Side-chain substitutions in a minibinder against a LuxR-type protein

The target is an HTH luxR-type domain-containing protein from Bacteroidota: MAIEESELLEAFSKGDEAAFEKLFSEYYEPACRYVIRIIRDRDTTEEIVQATFVNLWEKRELIRSDISFKSYVFRAAYNTALNYIKHRKVVSTFVARKQERIVEIQREFVSHQPDFELQNRIKEALSDLPPQCQRVFRLSREEGLKYHEIAEELGISKKTVEVHMGKALKLLRASLKDYLAFFLPIITLM

The starting minibinder has 65 residues: SRRIARIMLTGSFRALLLEARRQGMSEEEVQRRVRRIVRRIQPLFGLPEDIDAETEEILRELRAE

A model of the two together, with the target as the first chain:
């Protein structure tokens, strides 16, 4: 089981669509059954889990093959569910109540939400990257530029872009190692 | 990719159809849920206007299983 899953995750991280199919087929419904306990609405649960798998696919390069994918997926789905609840409460409070109540609820959510702490750690880790590594990472992930486009934009070789990106990913994995089992591939840049 | 989108649609529809059988969902409810699933997935992958035909194909295949 662990060895077979590790090989599957390795393929997934490299963009193997058949690996994605197997992982989605195996974990989609279990993840829905987990999230429904929090959300209590099937349509919303499906939306959250589908968004989780999209994010996992988009950030697949950051997934380590030596982790439990079930734990990883369930933690990612849980954090997405918490973010959904936070967003829904802010919108509902804004519609039904005035601005002062929204600020109070937002302050409490921010201080007690695990995903907020993880997002702050990600932002801090990104800020600590060497400047060129940070620029390469942001151009790739925020603006969607291919490596050759980044090379052209920055006036460096494509090989140098690859070196900077590799270094950025290595540093981010080291900085976020305590969170790897919970929310590794979701690096949200502004 | 179109392949990833089809994988997600197929898996999501399979789970929905199993739920529909267990809970006796009306066809109207099933189709409403199908449309919501498509609406969520279609823009994420830039799927074209022929998604309705692909959706019907997937559902037909799953119901034949």
């Amino acid at each position: 089981m662990a060895i077979e899953e590790s090989e599957l995750l390795e393929a997934f991280s490299k963009g193997d669509e058949a690996a994605f199919e197997k992982l989605f087929s195996e974990y989609y419904e279990p993840a829905c059954r987990y999230v429904i306990r929090i959300i209590r609405d099937r349509d919303t649960t499906e939306e959250i889990v589908q968004a989780t798998f999209v994010n996992l696919w988009e950030k697949r390069e950051l997934i380590r093959s030596d982790i439990s994918f079930k734990s990883y997926v369930f933690r990612a789905a849980y954090n997405t569910a918490l973010n959904y609840i936070k967003h829904r409460k802010v919108v509902s409070t804004f519609v039904a109540r005035k601005q002062e109540r929204i600020v109070e609820i937002q302050r409490e959510f921010v201080s007690h939400q695990p995903d907020f702490e993880l997002q702050n750690r990600i932002k801090e880790a990104l800020s600590d990257l060497p400047p060129q590594c940070q620029r390469v990472f942001r151009l790739s992930r925020e603006e969607g530029l291919k490596y050759h486009e980044i090379a052209e934009e920055l006036g460096i070789s494509k090989k140098t872009v690859e070196v900077h990106m590799g270094k950025a990913l290595k540093l981010l994995r080291a900085s976020l190692k305590d969170y790897l089992a919970f929310f590794l591939p979701i690096i949200t840049l502004m | 990719s179109r392949r990833i989108a089809r994988i997600m649609l197929t898996g999501s529809f399979r789970a929905l159809l199993l739920e529909a059988r267990r809970q006796g969902m009306s066809e109207e409810e099933v189709q409403r849920r199908v449309r919501r699933i498509v609406r969520r997935i279609q823009p994420l992958f830039g799927l074209p206007e022929d998604i309705d035909a692909e959706t019907e194909e997937i559902l037909r295949e799953l119901r034949a299983e």

The site is helical. Target Phe20, Phe24, Tyr28, Ala51, Val54 and Trp57 offer a largely hydrophobic surface alongside polar Gln50. The target's charged residues here are mostly acidic (Glu17, Glu21, Glu29, Asp43, Glu46 and Glu47), with Arg42 the exception. The binder meets this surface with its first two helices.

Every structure and every effect on binding described here comes from computation rather than experiment. Each design is compared with the parent sequence, meaning the best one found up to that point.

Arg40→Glu/Phe45→Ile is predicted to impair binding severely. In the parent's second helix, Arg40 forms a salt bridge with target Glu46, lies against Glu47 and hydrogen-bonds to Gln50, while binder Phe45 rests on target Val54. The variant cannot be placed reliably. A carboxylate facing these glutamates would plausibly be repelled, although the change at 45 may also contribute. The starting sequence remains the parent.

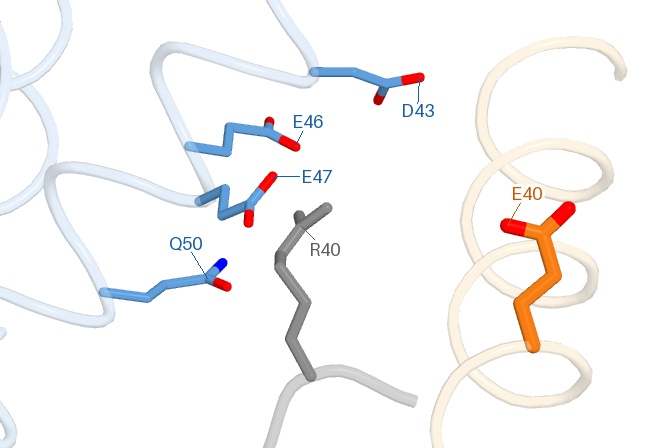
Arg40→Glu laid onto the parent's pose near target Asp43, Glu46, Glu47 and Gln50, with the old side chain gray, the new one orange and target residues blue. These views use one predicted model apiece and draw its polar contacts as dashes; the text follows the consensus of the predictions, so the two can differ.

Gln23→Glu/Leu44→Met/Pro48→Thr is predicted to improve binding, and this design becomes the parent sequence. Leu44, in the second helix, touches only target Val54, whereas the longer, more flexible methionine also reaches Ala51. Binder Glu23 just grazes target Arg42, and loop position 48 makes no lasting contact before or after. Elsewhere, binder Arg3 gains a salt bridge to target Glu17, and binder Ile7 and Ile41 settle against target Glu17 and Gln50, respectively. Better packing by Met44 is a reasonable explanation, but its effect is not isolated.

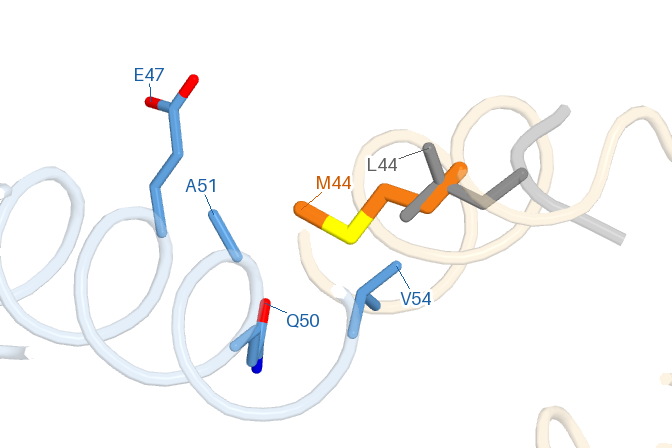
Leu44→Met with target Glu47, Gln50, Ala51 and Val54.

With Ile4→Gln/Arg33→Tyr/Met44→Gln, predicted binding is greatly impaired, and the parent stands. Ile4, in the first helix, normally nestles against target Glu17, Phe20 and Trp57. Arg33, in the second, pairs with target Glu46 despite lying close to the positive Arg42. No dependable pose emerges, perhaps because polar amides replace hydrophobic side chains at 4 and 44 just as that salt bridge is removed.

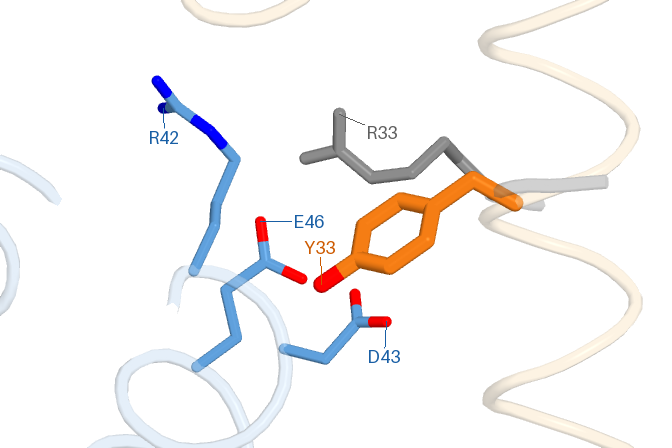
Arg33→Tyr laid onto the parent's pose, beside target Arg42, Asp43 and Glu46.

Ile4→Phe/Ile7→Leu/Met44→Leu is also predicted to impair binding sharply and is discarded. The parent's isoleucines both touch target Glu17 and Phe20, while the variant has no well-defined placement. All the new residues are hydrophobic, which suggests that shape matters too: phenylalanine is bulkier than isoleucine, and leucine branches farther from the backbone. Restoring Leu44 may also surrender the contact with target Ala51.

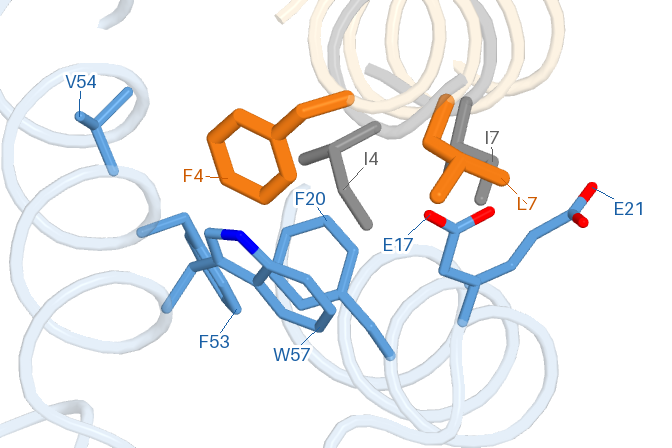
Ile4→Phe and Ile7→Leu among target Glu17, Phe20, Glu21, Phe53, Val54 and Trp57.

Ser12→Ile/Asp50→Asn leaves predicted binding essentially unchanged and is not adopted. Ser12, in the first helix, touches target Tyr28 and hydrogen-bonds to Gln50. Isoleucine gives up that bond but lies against target Phe24, Tyr28 and Gln50, possibly an even trade. Binder Ala15 shifts from target Tyr28 to Glu29, and the binder's loop position 50 has no persistent contact in either form.

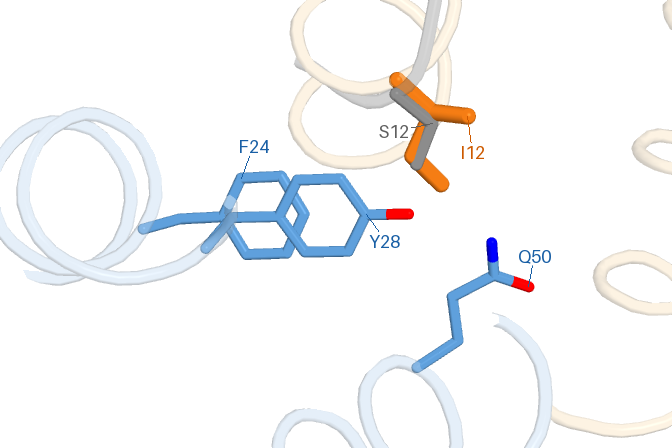
Ser12→Ile beside target Phe24, Tyr28 and Gln50.

A large impairment of binding is predicted for Glu19→Asp/Arg33→Trp, so the parent is retained. Binder Glu19, in the first helix, and Arg33 form complementary salt bridges with target Arg42 and Glu46. Aspartate may be too short to maintain its pairing, and tryptophan brings bulk without charge. Neither idea can be checked, because the variant's position on the target is uncertain.

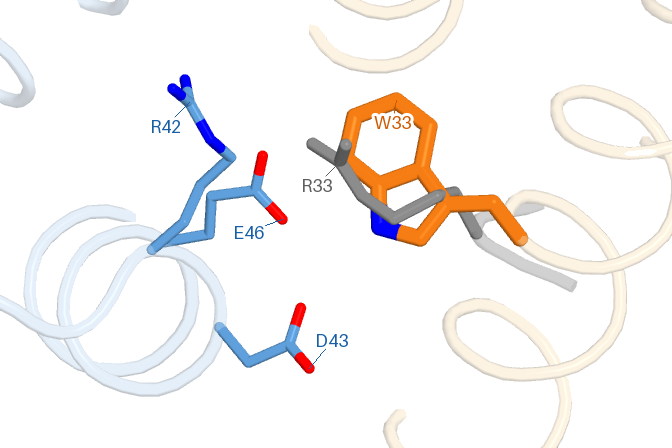
Arg33→Trp laid onto the parent's pose, with target Arg42, Asp43 and Glu46.

Gly11→Met/Arg33→Glu is predicted to impair binding strongly and is set aside. Gly11, in the first helix, only brushes target Phe24 and Tyr28, whereas methionine reaches Glu21, Phe24 and Ser25. Binder Glu33, however, disengages from the target, and binder Ala15 and Glu19 lose their packing against target Tyr28 and Arg42. Repulsion from target Asp43 and Glu46 may outweigh any attraction to Arg42, or the methionine may crowd the helix.

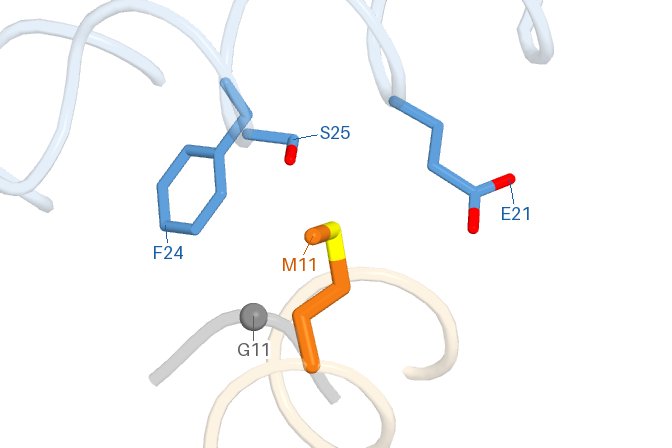
Gly11→Met with target Glu21, Phe24 and Ser25.

Arg36→Tyr/Ile41→Met/Phe45→Asn, all in the second helix, is predicted to impair binding and is not kept. Tyr36 stays against target Asp43 but exchanges the salt bridge for a hydrogen bond to Glu47. Met41 touches target Gln50 as isoleucine does, while polar Asn45 no longer holds target Val54. Binder Met44 also loses target Ala51, and Arg40 moves its salt bridge from target Glu46 to Glu47. Reduced cover of the hydrophobic patch is one likely cost.

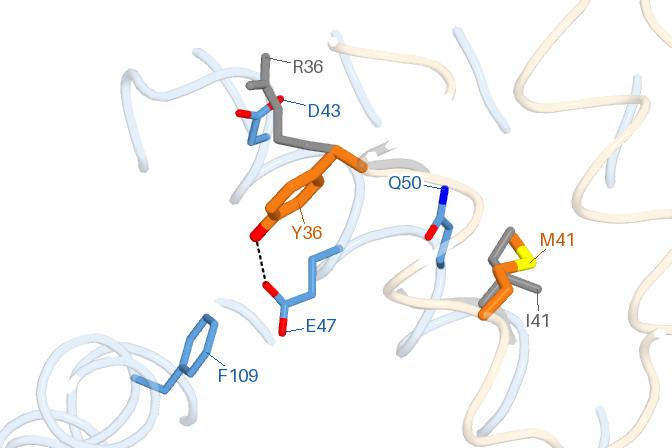
Arg36→Tyr and Ile41→Met near target Asp43, Glu47, Gln50 and Phe109, with the old binder laid onto the new pose.

For Arg33→Tyr/Arg40→Asn/Ile41→Gln, the prediction is severely impaired binding, and the parent again stands. The substitutions remove the arginines that pair with target Glu46 and make the binder's contact with target Gln50 polar. No trustworthy pose results, consistent with a need for positive charge opposite this acidic stretch.

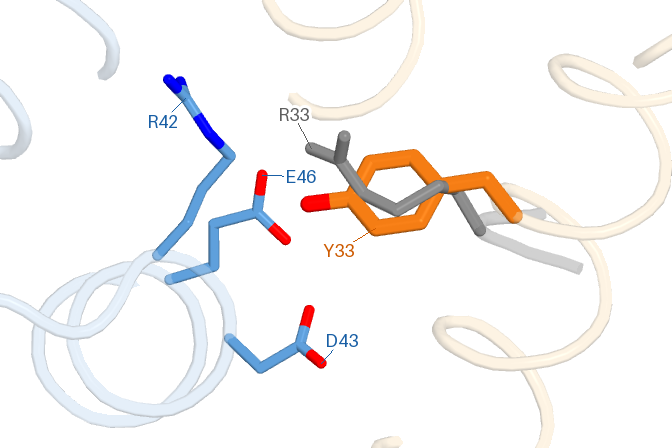
Arg33→Tyr and target Arg42, Asp43 and Glu46, with the variant laid onto the parent's pose.

Ser12→Ile/Ala15→Leu is predicted to improve binding, and both substitutions are carried forward. Ile12 again spans target Phe24, Tyr28 and Gln50. One helical turn along, Leu15 touches target Tyr28 and Glu29, where alanine meets only Tyr28. Binder Glu19 and Arg33 lose some packing against target Arg42. Since Ile12 makes little difference when paired with Asn50, the gain probably depends on leucine, alone or together with Ile12, covering the tyrosine ring more fully.

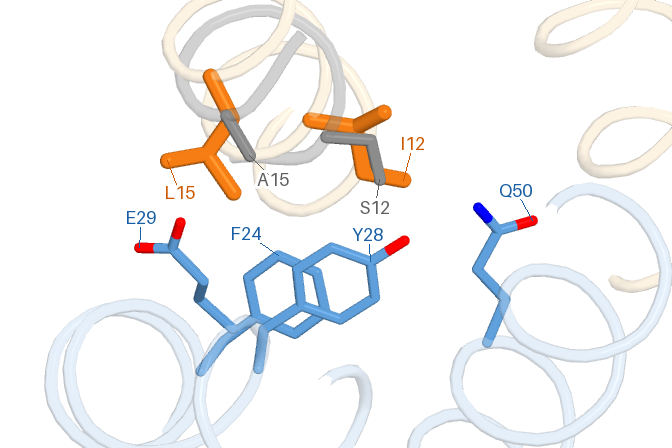
Ser12→Ile and Ala15→Leu with target Phe24, Tyr28, Glu29 and Gln50.

Predicted binding improves with Arg36→Lys/Phe45→Leu/Ile51→Met, which becomes the parent sequence. Lys36 preserves the salt bridge to target Asp43 without arginine's additional packing, and Leu45 takes phenylalanine's place on target Val54. Binder position 51, in a loop, has no stable contact either way. The contacts do not explain the gain.

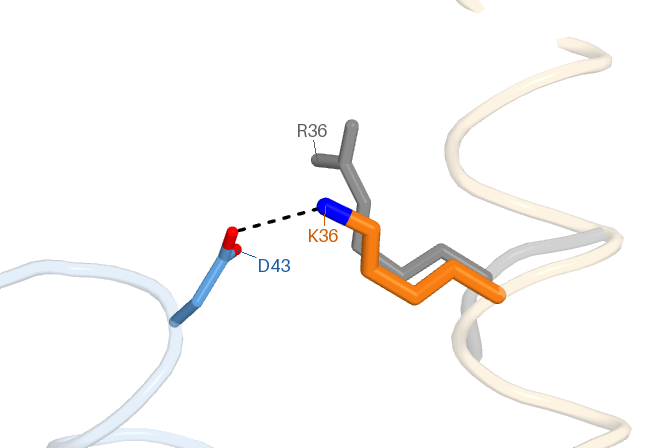
Arg36→Lys beside target Asp43.

Ile12→Ser/Leu15→Ala/Lys36→Arg has no appreciable predicted effect on binding, so the parent is kept. Ser12 recovers its hydrogen bond to target Gln50, Ala15 touches target Tyr28 and Glu29, and Arg36 pairs with target Asp43. Binder Glu23 gains a salt bridge to target Arg42, which may help offset lost hydrophobic contact. With Leu45 and Met51 present, the larger residues at 12 and 15 appear dispensable.

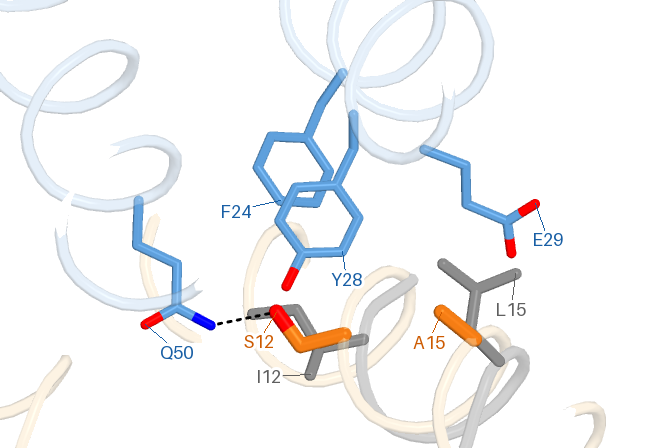
Ile12→Ser and Leu15→Ala near target Phe24, Tyr28, Glu29 and Gln50.

Ile7→Lys/Met44→Trp/Leu45→Trp is predicted to impair binding greatly and is dropped. Lys7 gains a salt bridge to target Glu21 but loses Phe20. Trp44 keeps target Val54 while giving up Gln50 and Ala51, and Trp45 touches target Val54 and Trp57. The binder shifts, and its Arg40 loses the hydrogen bond to target Gln50. The indole rings may be too large for the original fit.

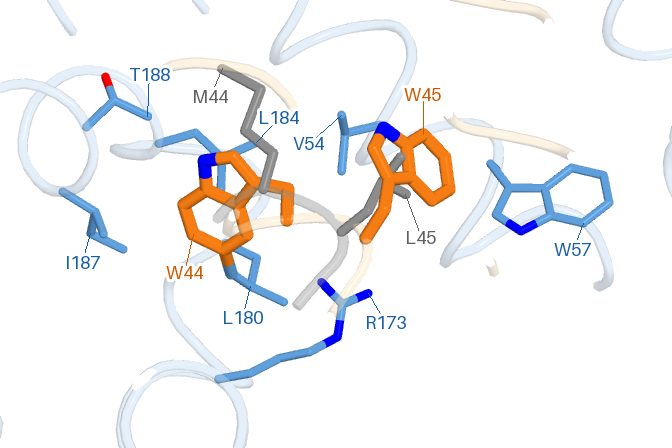
Met44→Trp and Leu45→Trp with target residues including Val54, Trp57, Leu180 and Leu184, the old binder laid onto the new pose.

Impaired binding is predicted for Ile7→Leu/Ile12→Ser/Leu15→Glu, leaving the parent in place. Leu7 and Glu15 keep their predecessors' partners, but Ser12 only hydrogen-bonds to target Gln50, abandoning Phe24 and Tyr28. Serine is tolerated in other designs, so suspicion falls more on binder Glu15, a negative charge beside target Glu29, or on the altered branching at position 7.

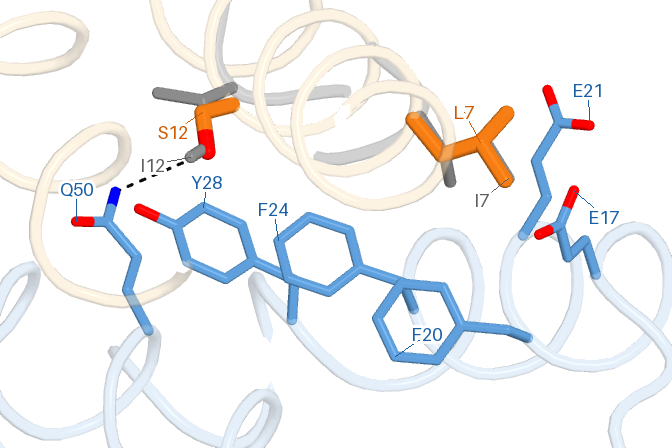
Ile7→Leu and Ile12→Ser with target Glu17, Phe20, Glu21, Phe24, Tyr28 and Gln50.

Ile7→Ser/Leu45→Met is predicted to impair binding severely and is not retained. Ser7 still touches target Phe20 and Glu21 but loses Glu17, which instead hydrogen-bonds to binder Ser1. Met45 remains on target Val54. A small polar side chain probably covers target Phe20 poorly, though the methionine's share of the loss is unknown.

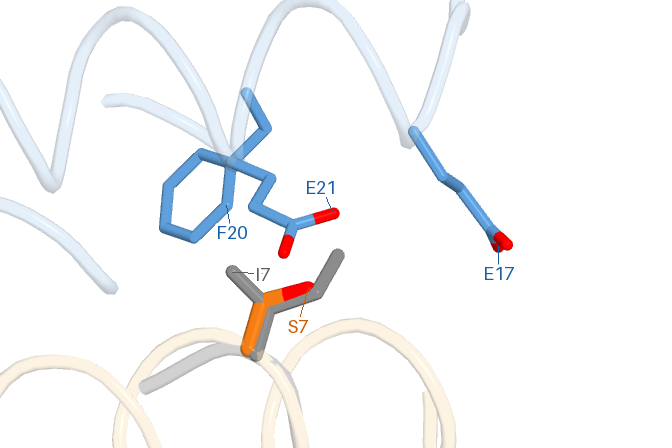
Ile7→Ser beside target Glu17, Phe20 and Glu21.

The best design overall carries Ser12→Ile/Ala15→Leu/Gln23→Glu/Arg36→Lys/Leu44→Met/Phe45→Leu/Pro48→Thr/Ile51→Met. Its interface is modelled with confidence, and it is predicted to bind far better than the starting minibinder.

Its sequence is: SRRIARIMLTGIFRLLLLEARREGMSEEEVQRRVRKIVRRIQPMLGLTEDMDAETEEILRELRAE

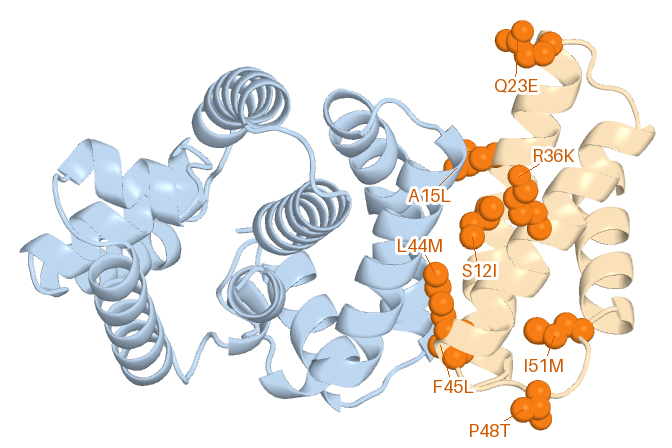
The whole final complex, with the target pale blue, the binder pale orange and side chains that differ from the start as orange spheres.

The predictions favor a binder with a closely fitted hydrophobic face and complementary charges around it. On the first helix, Ile4, Ile7 and the unvaried Met8 cover target Phe20 and its neighbours, and every design that replaces either isoleucine fares worse. Binder Ile12 and Leu15 suit target Tyr28, although serine and alanine can also serve. On the second helix, Ile41 meets target Gln50, and medium-sized hydrophobic residues, Met44 and Leu45, suit the patch around target Val54. Positive side chains are favored at binder positions 33, 36 and 40, facing the target's acidic stretch from Asp43 to Glu47, while binder Arg3 and Glu19 pair with target Glu17 and Arg42.

The predictions argue against polar residues at binder positions 4, 7, 44 and 45, paired tryptophans at 44 and 45, an acid at 15, and the loss of Arg33 or Arg40. Because these substitutions all occur in combinations, the overall pattern is better supported than the verdict on any single one.